Designing a minibinder for a Pseudoalteromonas DUF2750 domain-containing protein

Target sequence: MNNSNDIEIESQLDSFCEQVREQQTLWLLSAPDGGVASVTSAYDDNKDVLLLWHSEALAQKQCVNEWQDYTAIDISLSEYFDELAPALHDDGVWVGVNWAEGACSELSAQSLVNALTD

Starting binder sequence: STPFETEDPALLRILNRYADRVYAYEIRGKRATVRYYEGDYDVRVLIVKMDSGRWLILSIRRRRPQ

Predicted starting complex, target first:
């Protein structure tokens, strides 16, 4: 629970939020068919986690293997608050931030709203 | 030519992939859902419109029918 990996993931969330608050934009990966990149939760094998990045460069780095045909697209912070987070909340879909090398910080869509607001 | 009641061509392009399987759908503003059966599973697709006009498929959930 309080191992170094958990601490690093929590620091990763703080960094994500700092950058997103400054830029007012976050990123996801979209497939040609309209799908979005997601992973299985590290804590619940039955839960999918929609992936978000704080920069185009971080998202684009992940366009390999199963995501090689995906494109990084920007979502304004207001779009996240007004449209994306409520839809994800109603469907019970969580988000994961700055996924790389099999790890990300996972949290509910509403918890991310709370973390991004003062 | 399609059972879906929308004039949004970007949404129609996504919805029409399910036209021969769909048993229920709902379109409310910038949010749409499609439900169909696949084998023994009840599948629900969540689709949301971005400010750019692009629709994204945010979630595909599979459950055994009750």
């Amino acid at each position: 629970m309080n191992n170094s990996n958990d601490i690093e993931i929590e620091s990763q969330l703080d960094s994500f939020c700092e950058q997103v608050r400054e830029q007012q934009t976050l990123w996801l990966l979209s497939a040609p068919d309209g799908g979005v990149a997601s992973v299985t939760s590290a804590y619940d094998d039955n839960k999918d986690v929609l992936l978000l990045w704080h920069s185009e460069a971080l998202a684009q780095k992940q366009c390999v293997n199963e995501w090689q045909d995906y494109t990084a697209i920007d979502i304004s912070l207001s779009e996240y608050f007004d449209e994306l987070a409520p839809a994800l909340h109603d469907d019970g879909v969580w988000v994961g931030v700055n996924w790389a090398e099999g790890a990300c910080s996972e949290l509910s869509a509403q918890s991310l709203v709370n973390a991004l607001t003062d | 030519s399609t059972p879906f009641e929308t004039e949004d061509p970007a949404l129609l392009r996504i919805l029409n992939r399910y036209a021969d399987r769909v048993y229920a759908y709902e379109i409310r503003g910038k949010r749409a859902t499609v439900r169909y059966y696949e084998g023994d599973y009840d599948v629900r697709v969540l689709i949301v419109k971005m400010d750019s006009g692009r629709w994204l498929i945010l979630s595909i959930r599979r459950r055994r029918p009750q």

All structures here are models, and every effect on binding is a computed judgment of the modelled interface rather than a measurement.

1. Asp51Pro, in a binder loop, was predicted to bind far worse than the starting design, which served as the first template. Asp51 had rested against target Glu79 and made a backbone hydrogen bond to it, despite their like charges. The mutant could not be placed reliably on the target. Proline has no amide hydrogen and restricts the backbone, so it may have broken that bond or distorted the loop.

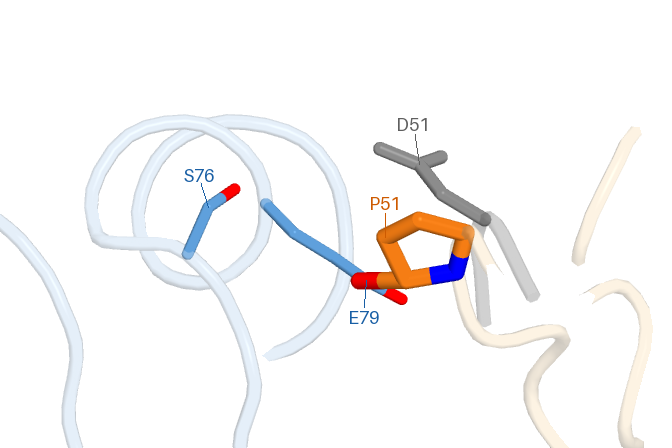
Asp51Pro near target Ser76 and Glu79, with the old side chain in gray, the new one in orange and target residues in blue. Dashes in these pictures mark polar contacts in a single prediction; the description keeps to bonds found in a majority of the models.

2. Arg17His/Lys30Arg/Leu46Ile/Met50Ser scored far below the template. Binder Arg17 had hydrogen-bonded to the backbone of target Asp33, and Lys30 had lain against target Glu83. On the binder's third strand, Leu46 had covered target Ala87 and Asp91, while Met50 reached target Ile75, Glu79 and Leu84. No dependable binding mode emerged. Serine is too short to cover what methionine did, but the loss cannot be assigned to any one mutation.

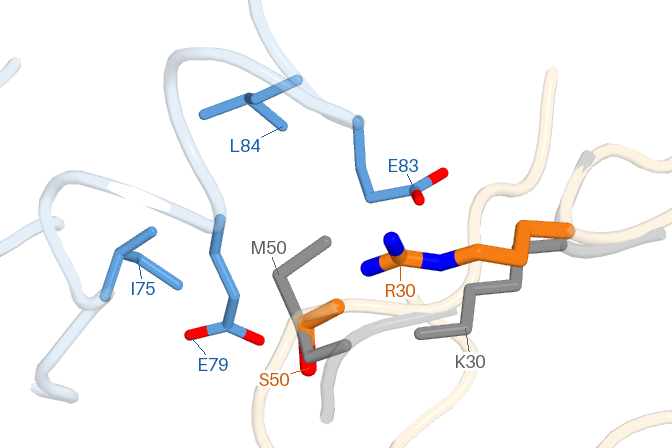
Met50Ser and Lys30Arg laid onto the earlier design's pose, with target Ile75, Glu79, Glu83 and Leu84.

3. Leu58Ile, on the binder's fourth strand, had a positive predicted effect. Leucine had touched target Val36, Leu50 and Leu88. Isoleucine gave up Val36, kept the two leucines and added target Leu84 and Ala87, suggesting that its branched shape suited this hydrophobic patch. Binder Lys30 also gained a salt bridge to target Glu83, and binder Val48 settled against target Glu83 and Ala87, although binder Arg17 lost its hydrogen bond. This design became the template.

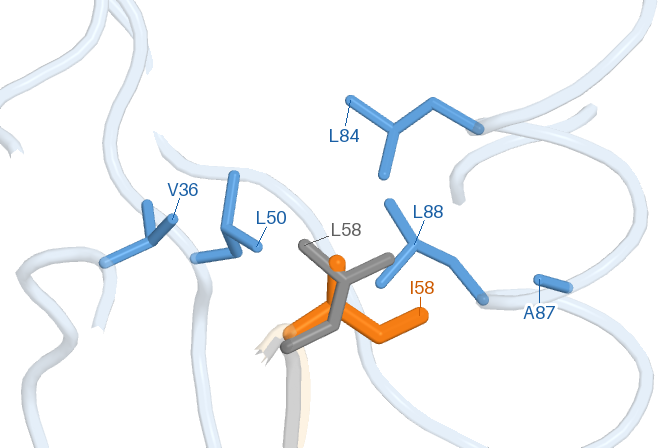
Leu58Ile among target Val36, Leu50, Leu84, Ala87 and Leu88.

4. Met50Tyr was strongly disfavored by the calculation. The binder's methionine had fitted against target Ile75, Glu79, Glu83 and Leu84, and with tyrosine the model found no convincing arrangement of the complex. A broad, rigid ring probably could not follow a surface that a slender, flexible chain could.

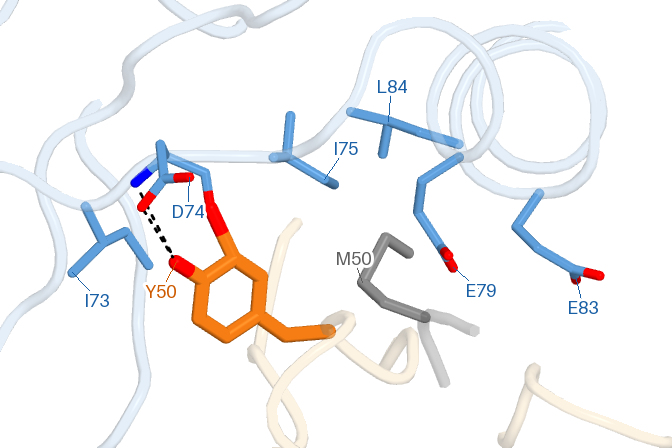
Met50Tyr with target Ile73, Asp74, Ile75, Glu79, Glu83 and Leu84.

5. Leu56Phe, on the fourth strand, was predicted to bind much more weakly. Binder Leu56 had leaned on target Val36, and the mutant's position on the target was uncertain. Both side chains are hydrophobic, so the ring's size or shape is the likelier cause, though the contacts do not establish this.

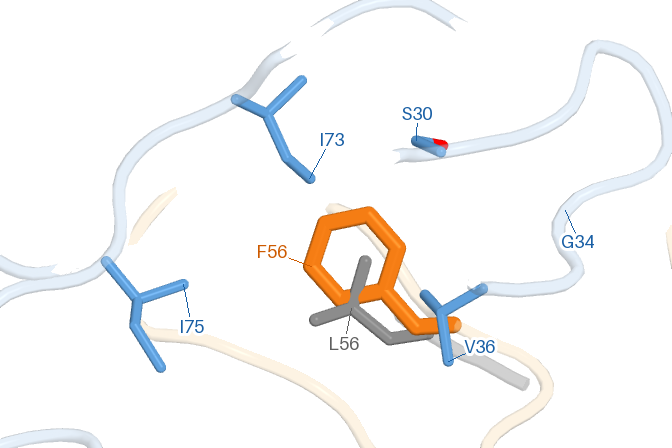
Leu56Phe with target Ser30, Gly34, Val36, Ile73 and Ile75.

6. Arg17Gln/Met50Arg/Asp51Lys/Arg54Lys had a large negative predicted effect. Binder Arg50 formed a salt bridge with target Glu79 and a hydrogen bond to the backbone of target Asp74, but lost methionine's packing. Binder Lys54 dropped arginine's bond to that same backbone, while Gln17 bonded to the backbone of target Asp33. Binder Lys51 kept its hold on target Glu79 and removed the repulsion from target Asp82 and Glu83. The new polar contacts may have been a poor exchange for hydrophobic packing, although no mutation was isolated here.

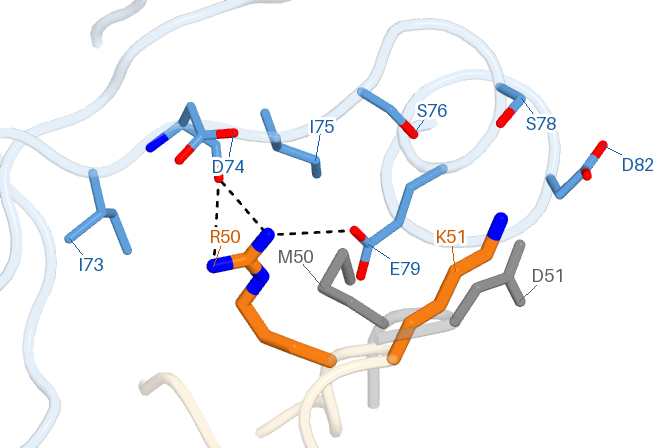
Met50Arg and Asp51Lys with target Ile73, Asp74, Ile75, Ser76, Ser78, Glu79 and Asp82.

7. Arg44Val/Asp51Gly/Leu56Val/Ile58Leu scored far below the template. Valine could not supply the salt bridge from binder Arg44 to target Asp91, and glycine probably loosened the loop beside target Glu79. The other mutations shortened the side chain facing target Val36 and undid the gain of design 3. Without a trustworthy model of the complex, their contributions could not be separated.

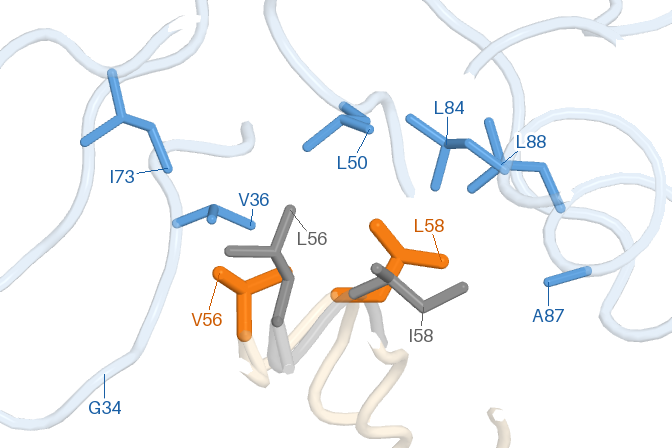
Ile58Leu and Leu56Val with target Gly34, Val36, Leu50, Ile73, Leu84, Ala87 and Leu88.

8. Arg54Glu, on the fourth strand, left predicted binding about unchanged. Arginine's hydrogen bond to the backbone of target Asp74 gave way to a faint contact with target Ile73. Binder Val48 lost its packing, while binder Arg17 gained a salt bridge to target Asp33. Tolerance of a charge reversal suggests that position 54 contributed little in this template, which was retained.

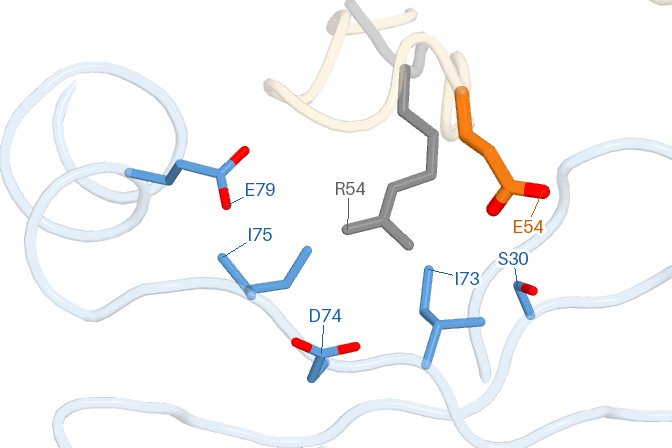
Arg54Glu with target Ser30, Ile73, Asp74, Ile75 and Glu79.

9. Ser59Pro, also on the fourth strand, was favored by the calculation. Serine had hydrogen-bonded to target Asp91, whereas proline only grazed target Val36, Ser38 and Asp48. Nearby, binder Leu56 shifted from target Val36 to Leu84, binder Leu46 regained target Ala87, and binder Ile57 lost a backbone bond to target Gly34. Proline's own contacts hardly explain the gain, but its ring may have held the strand in a useful shape. The design became the new template.

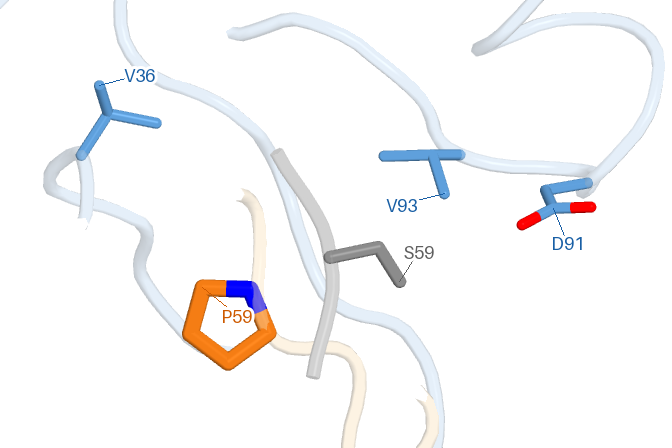
Ser59Pro with target Val36, Asp91 and Val93.

10. Thr33Val, on the binder's second strand, had a neutral predicted effect. Threonine had made no lasting contact with the target, and the similarly sized valine merely brushed target Asp91. The hydroxyl group appeared dispensable, and the template stayed as it was.

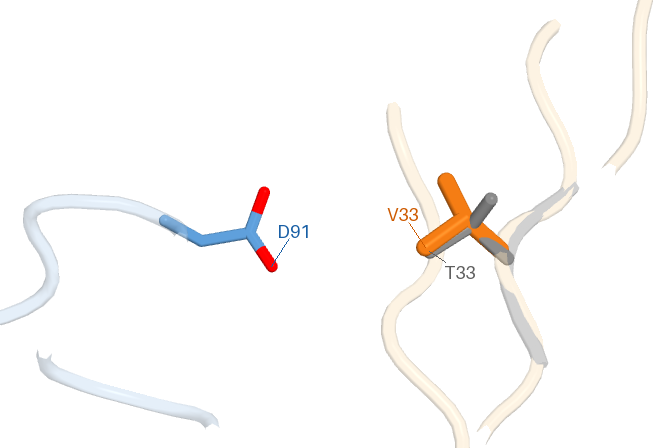
Thr33Val near target Asp91.

11. Pro3Asn/Ile57Thr/Ile58Phe/Pro59Val was predicted to bind worse. Binder position 3 remained out of contact. Binder Thr57 kept the backbone pairing with target Val36 but exchanged isoleucine's packing on target Gly34 and Gly35 for hydrogen bonds. Binder Phe58 added target Leu84 to its contacts with Val36 and Leu50, while binder Leu56 lost Leu84 and Val59 made no steady contact. Losing proline's rigidity or isoleucine's packing could have outweighed the additions, but the design does not tell these apart.

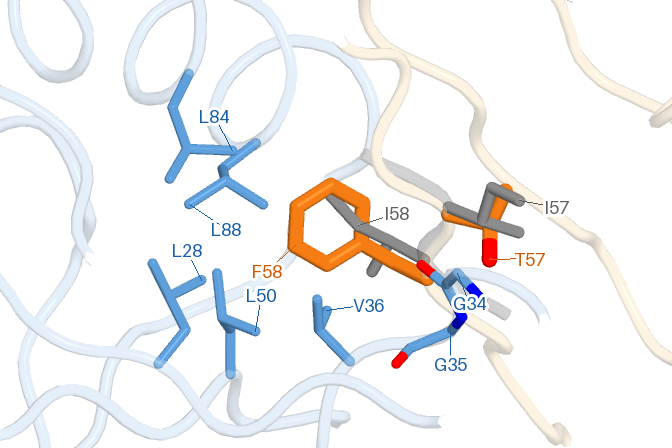
Ile57Thr and Ile58Phe with target Leu28, Gly34, Gly35, Val36, Leu50, Leu84 and Leu88.

12. Ile47Leu, on the third strand, scored about level with the template and was not kept. Neither side chain engaged the target steadily. Its binder neighbors adjusted, with Val48 picking up target Leu84 as Met50 let it go, apparently at no net cost.

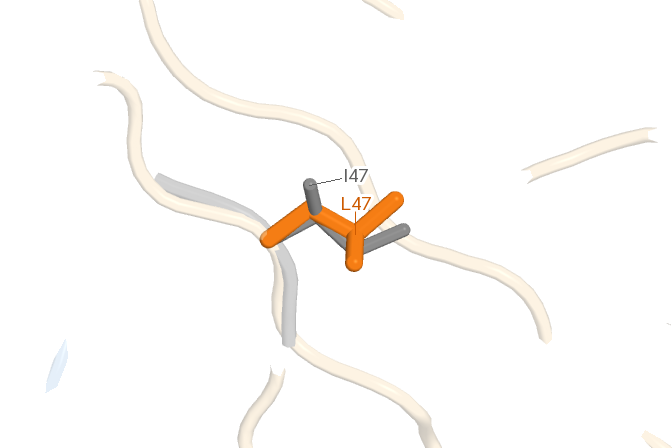
Ile47Leu, with no target residue close enough to be drawn.

13. Thr2Val made no appreciable difference to predicted binding. This position in the binder's N-terminal loop had no stable target contact before or after, so the mutation had little to act on. The template was unchanged.

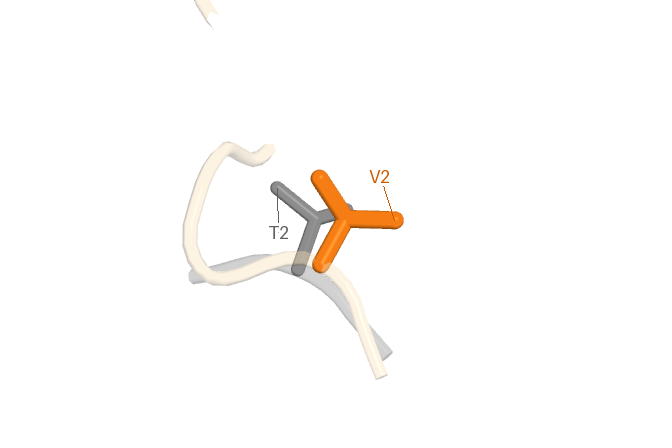
Thr2Val, with no target residue within drawing range.

14. Pro3Lys/Thr33Val/Val34Leu/Asp51Arg was predicted to bind more tightly. Binder Asp51 had sat near the like charge of target Glu83. Arginine lost the backbone bond to target Glu79 but packed against Glu79 and Asp82 and formed salt bridges with Asp82 and Glu83. Binder Arg44 and Arg54 also gained salt bridges, to target Asp48 and Glu79 respectively. The other mutated positions stayed out of contact, so matching the charge of this acidic helix is the most plausible explanation, though Asp51Arg was never tested alone. All four mutations passed into the template.

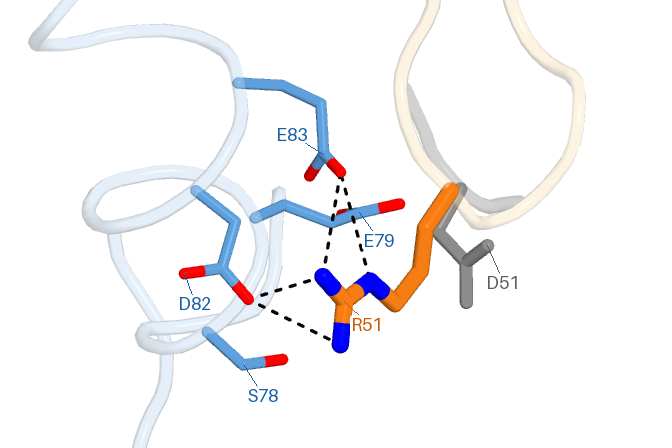
Asp51Arg with target Ser78, Glu79, Asp82 and Glu83.

15. Met50Lys had a strongly negative predicted effect. Lysine still touched target Ile75 and bonded to the backbone of target Asp74, but gave up target Glu79, Glu83 and Leu84. Binder Ser52 also lost its backbone bond to target Glu79. Despite the surrounding acids, the site seemed to need an uncharged chain of methionine's shape, consistent with the serine, tyrosine and arginine designs.

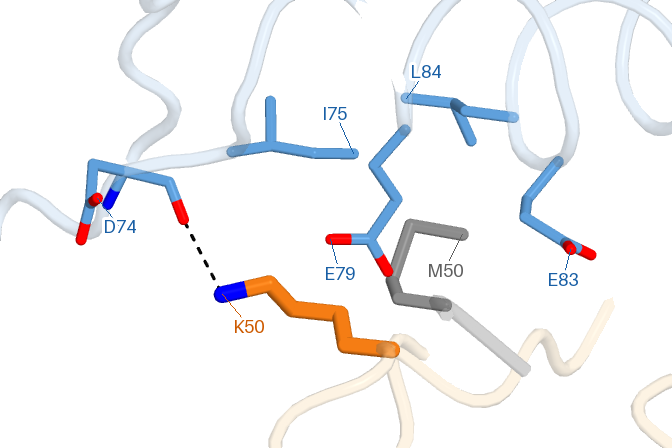
Met50Lys with target Asp74, Ile75, Glu79, Glu83 and Leu84.

16. Leu46Ala scored below the template. Binder Leu46 had spanned target Ala87 and Asp91, while alanine scarcely reached Asp91. Binder Arg44 lost its packing on Asp91 and its salt bridge to target Asp48 as well. Leucine's bulk probably helped seat the third strand against the target helix.

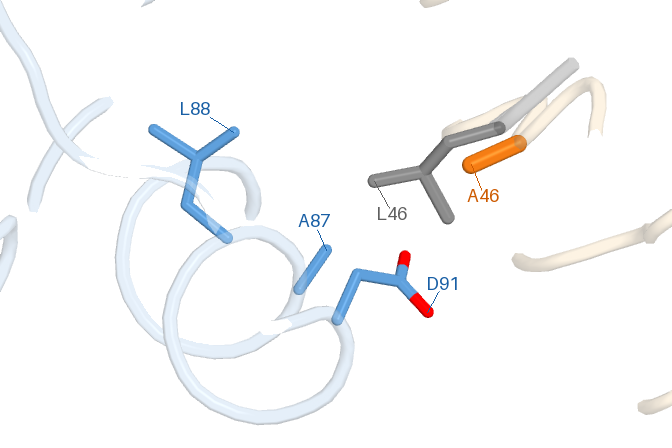
Leu46Ala with target Ala87, Leu88 and Asp91.

17. Pro59Ser was predicted to bind far worse. In this template, binder Pro59 lay against target Gly35 and made a backbone hydrogen bond to target Ser38. Serine bonded to target Asp91 instead, while binder Arg44 lost its bridge to target Asp48 and binder Leu56 lost target Leu84. This reversal supported design 9 and suggested that proline helped position the residues around it.

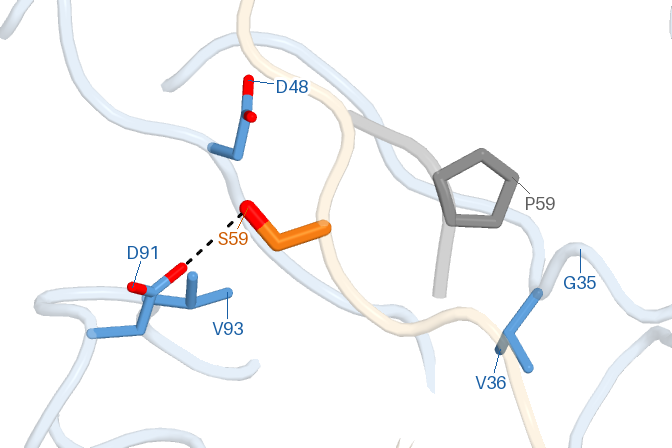
Pro59Ser with target Gly35, Val36, Asp48, Asp91 and Val93.

18. Arg17Gln, in the binder's first helix, was neither favored nor disfavored by the calculation. Arginine's hydrogen bond to the backbone of target Asp33 dwindled to a marginal touch with glutamine. The bond therefore seemed to add little, and the template kept its arginine.

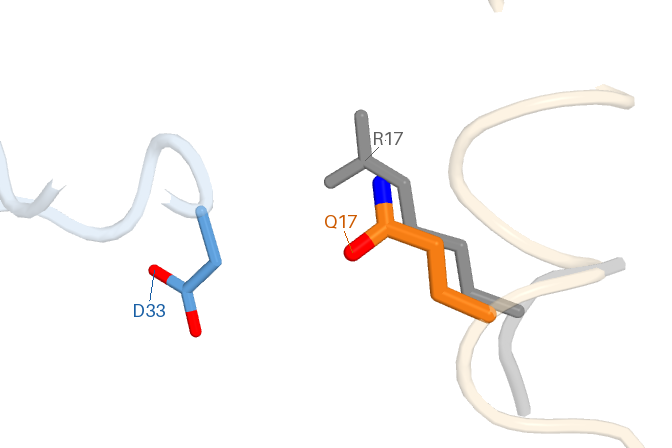
Arg17Gln near target Asp33.

The best design overall was design 14, which carried Pro3Lys/Thr33Val/Val34Leu/Asp51Arg/Leu58Ile/Ser59Pro. It was predicted to bind far better than the starting design, and its interface was modelled with confidence.

Final binder sequence: STKFETEDPALLRILNRYADRVYAYEIRGKRAVLRYYEGDYDVRVLIVKMRSGRWLIIPIRRRRPQ

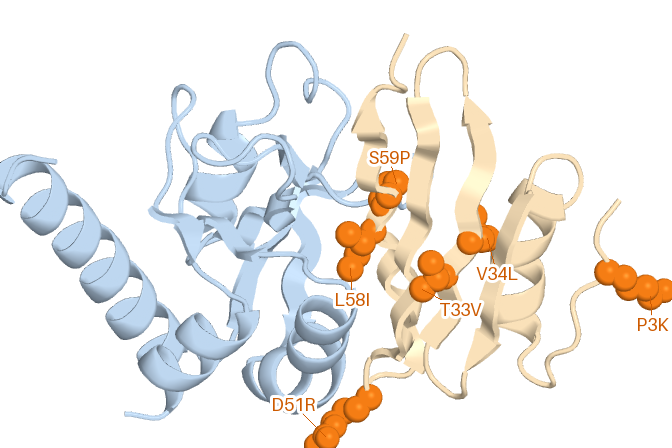
The whole final complex, with the target in pale blue, the binder in pale orange and the side chains that differ from the start as orange spheres.

For this target, the predictions favor a fitted hydrophobic center on the binder's third and fourth strands. That means flexible methionine at position 50 against target Ile75 and Leu84, leucine at 46 over target Ala87, leucine at 56 against target Val36 and Leu84, and isoleucine at 58 against target Val36 and Leu50. Beside these, binder Ile57 pairs its backbone with target Val36, and proline is preferred at 59.

Around that center, the predictions favor basic side chains facing the target's acids. The best design placed Arg51 at target Asp82 and Glu83, Lys30 at target Glu83, Arg31 at target Asp90, Arg44 at target Asp48 and Asp91, and Arg62 at target Asp48, although none of these was tested alone. Binder positions 2, 17, 33, 47 and 54 tolerated the single mutations tried. The calculations argue against a positive charge or an aromatic ring at 50, phenylalanine at 56, proline at 51, alanine at 46 and serine at 59.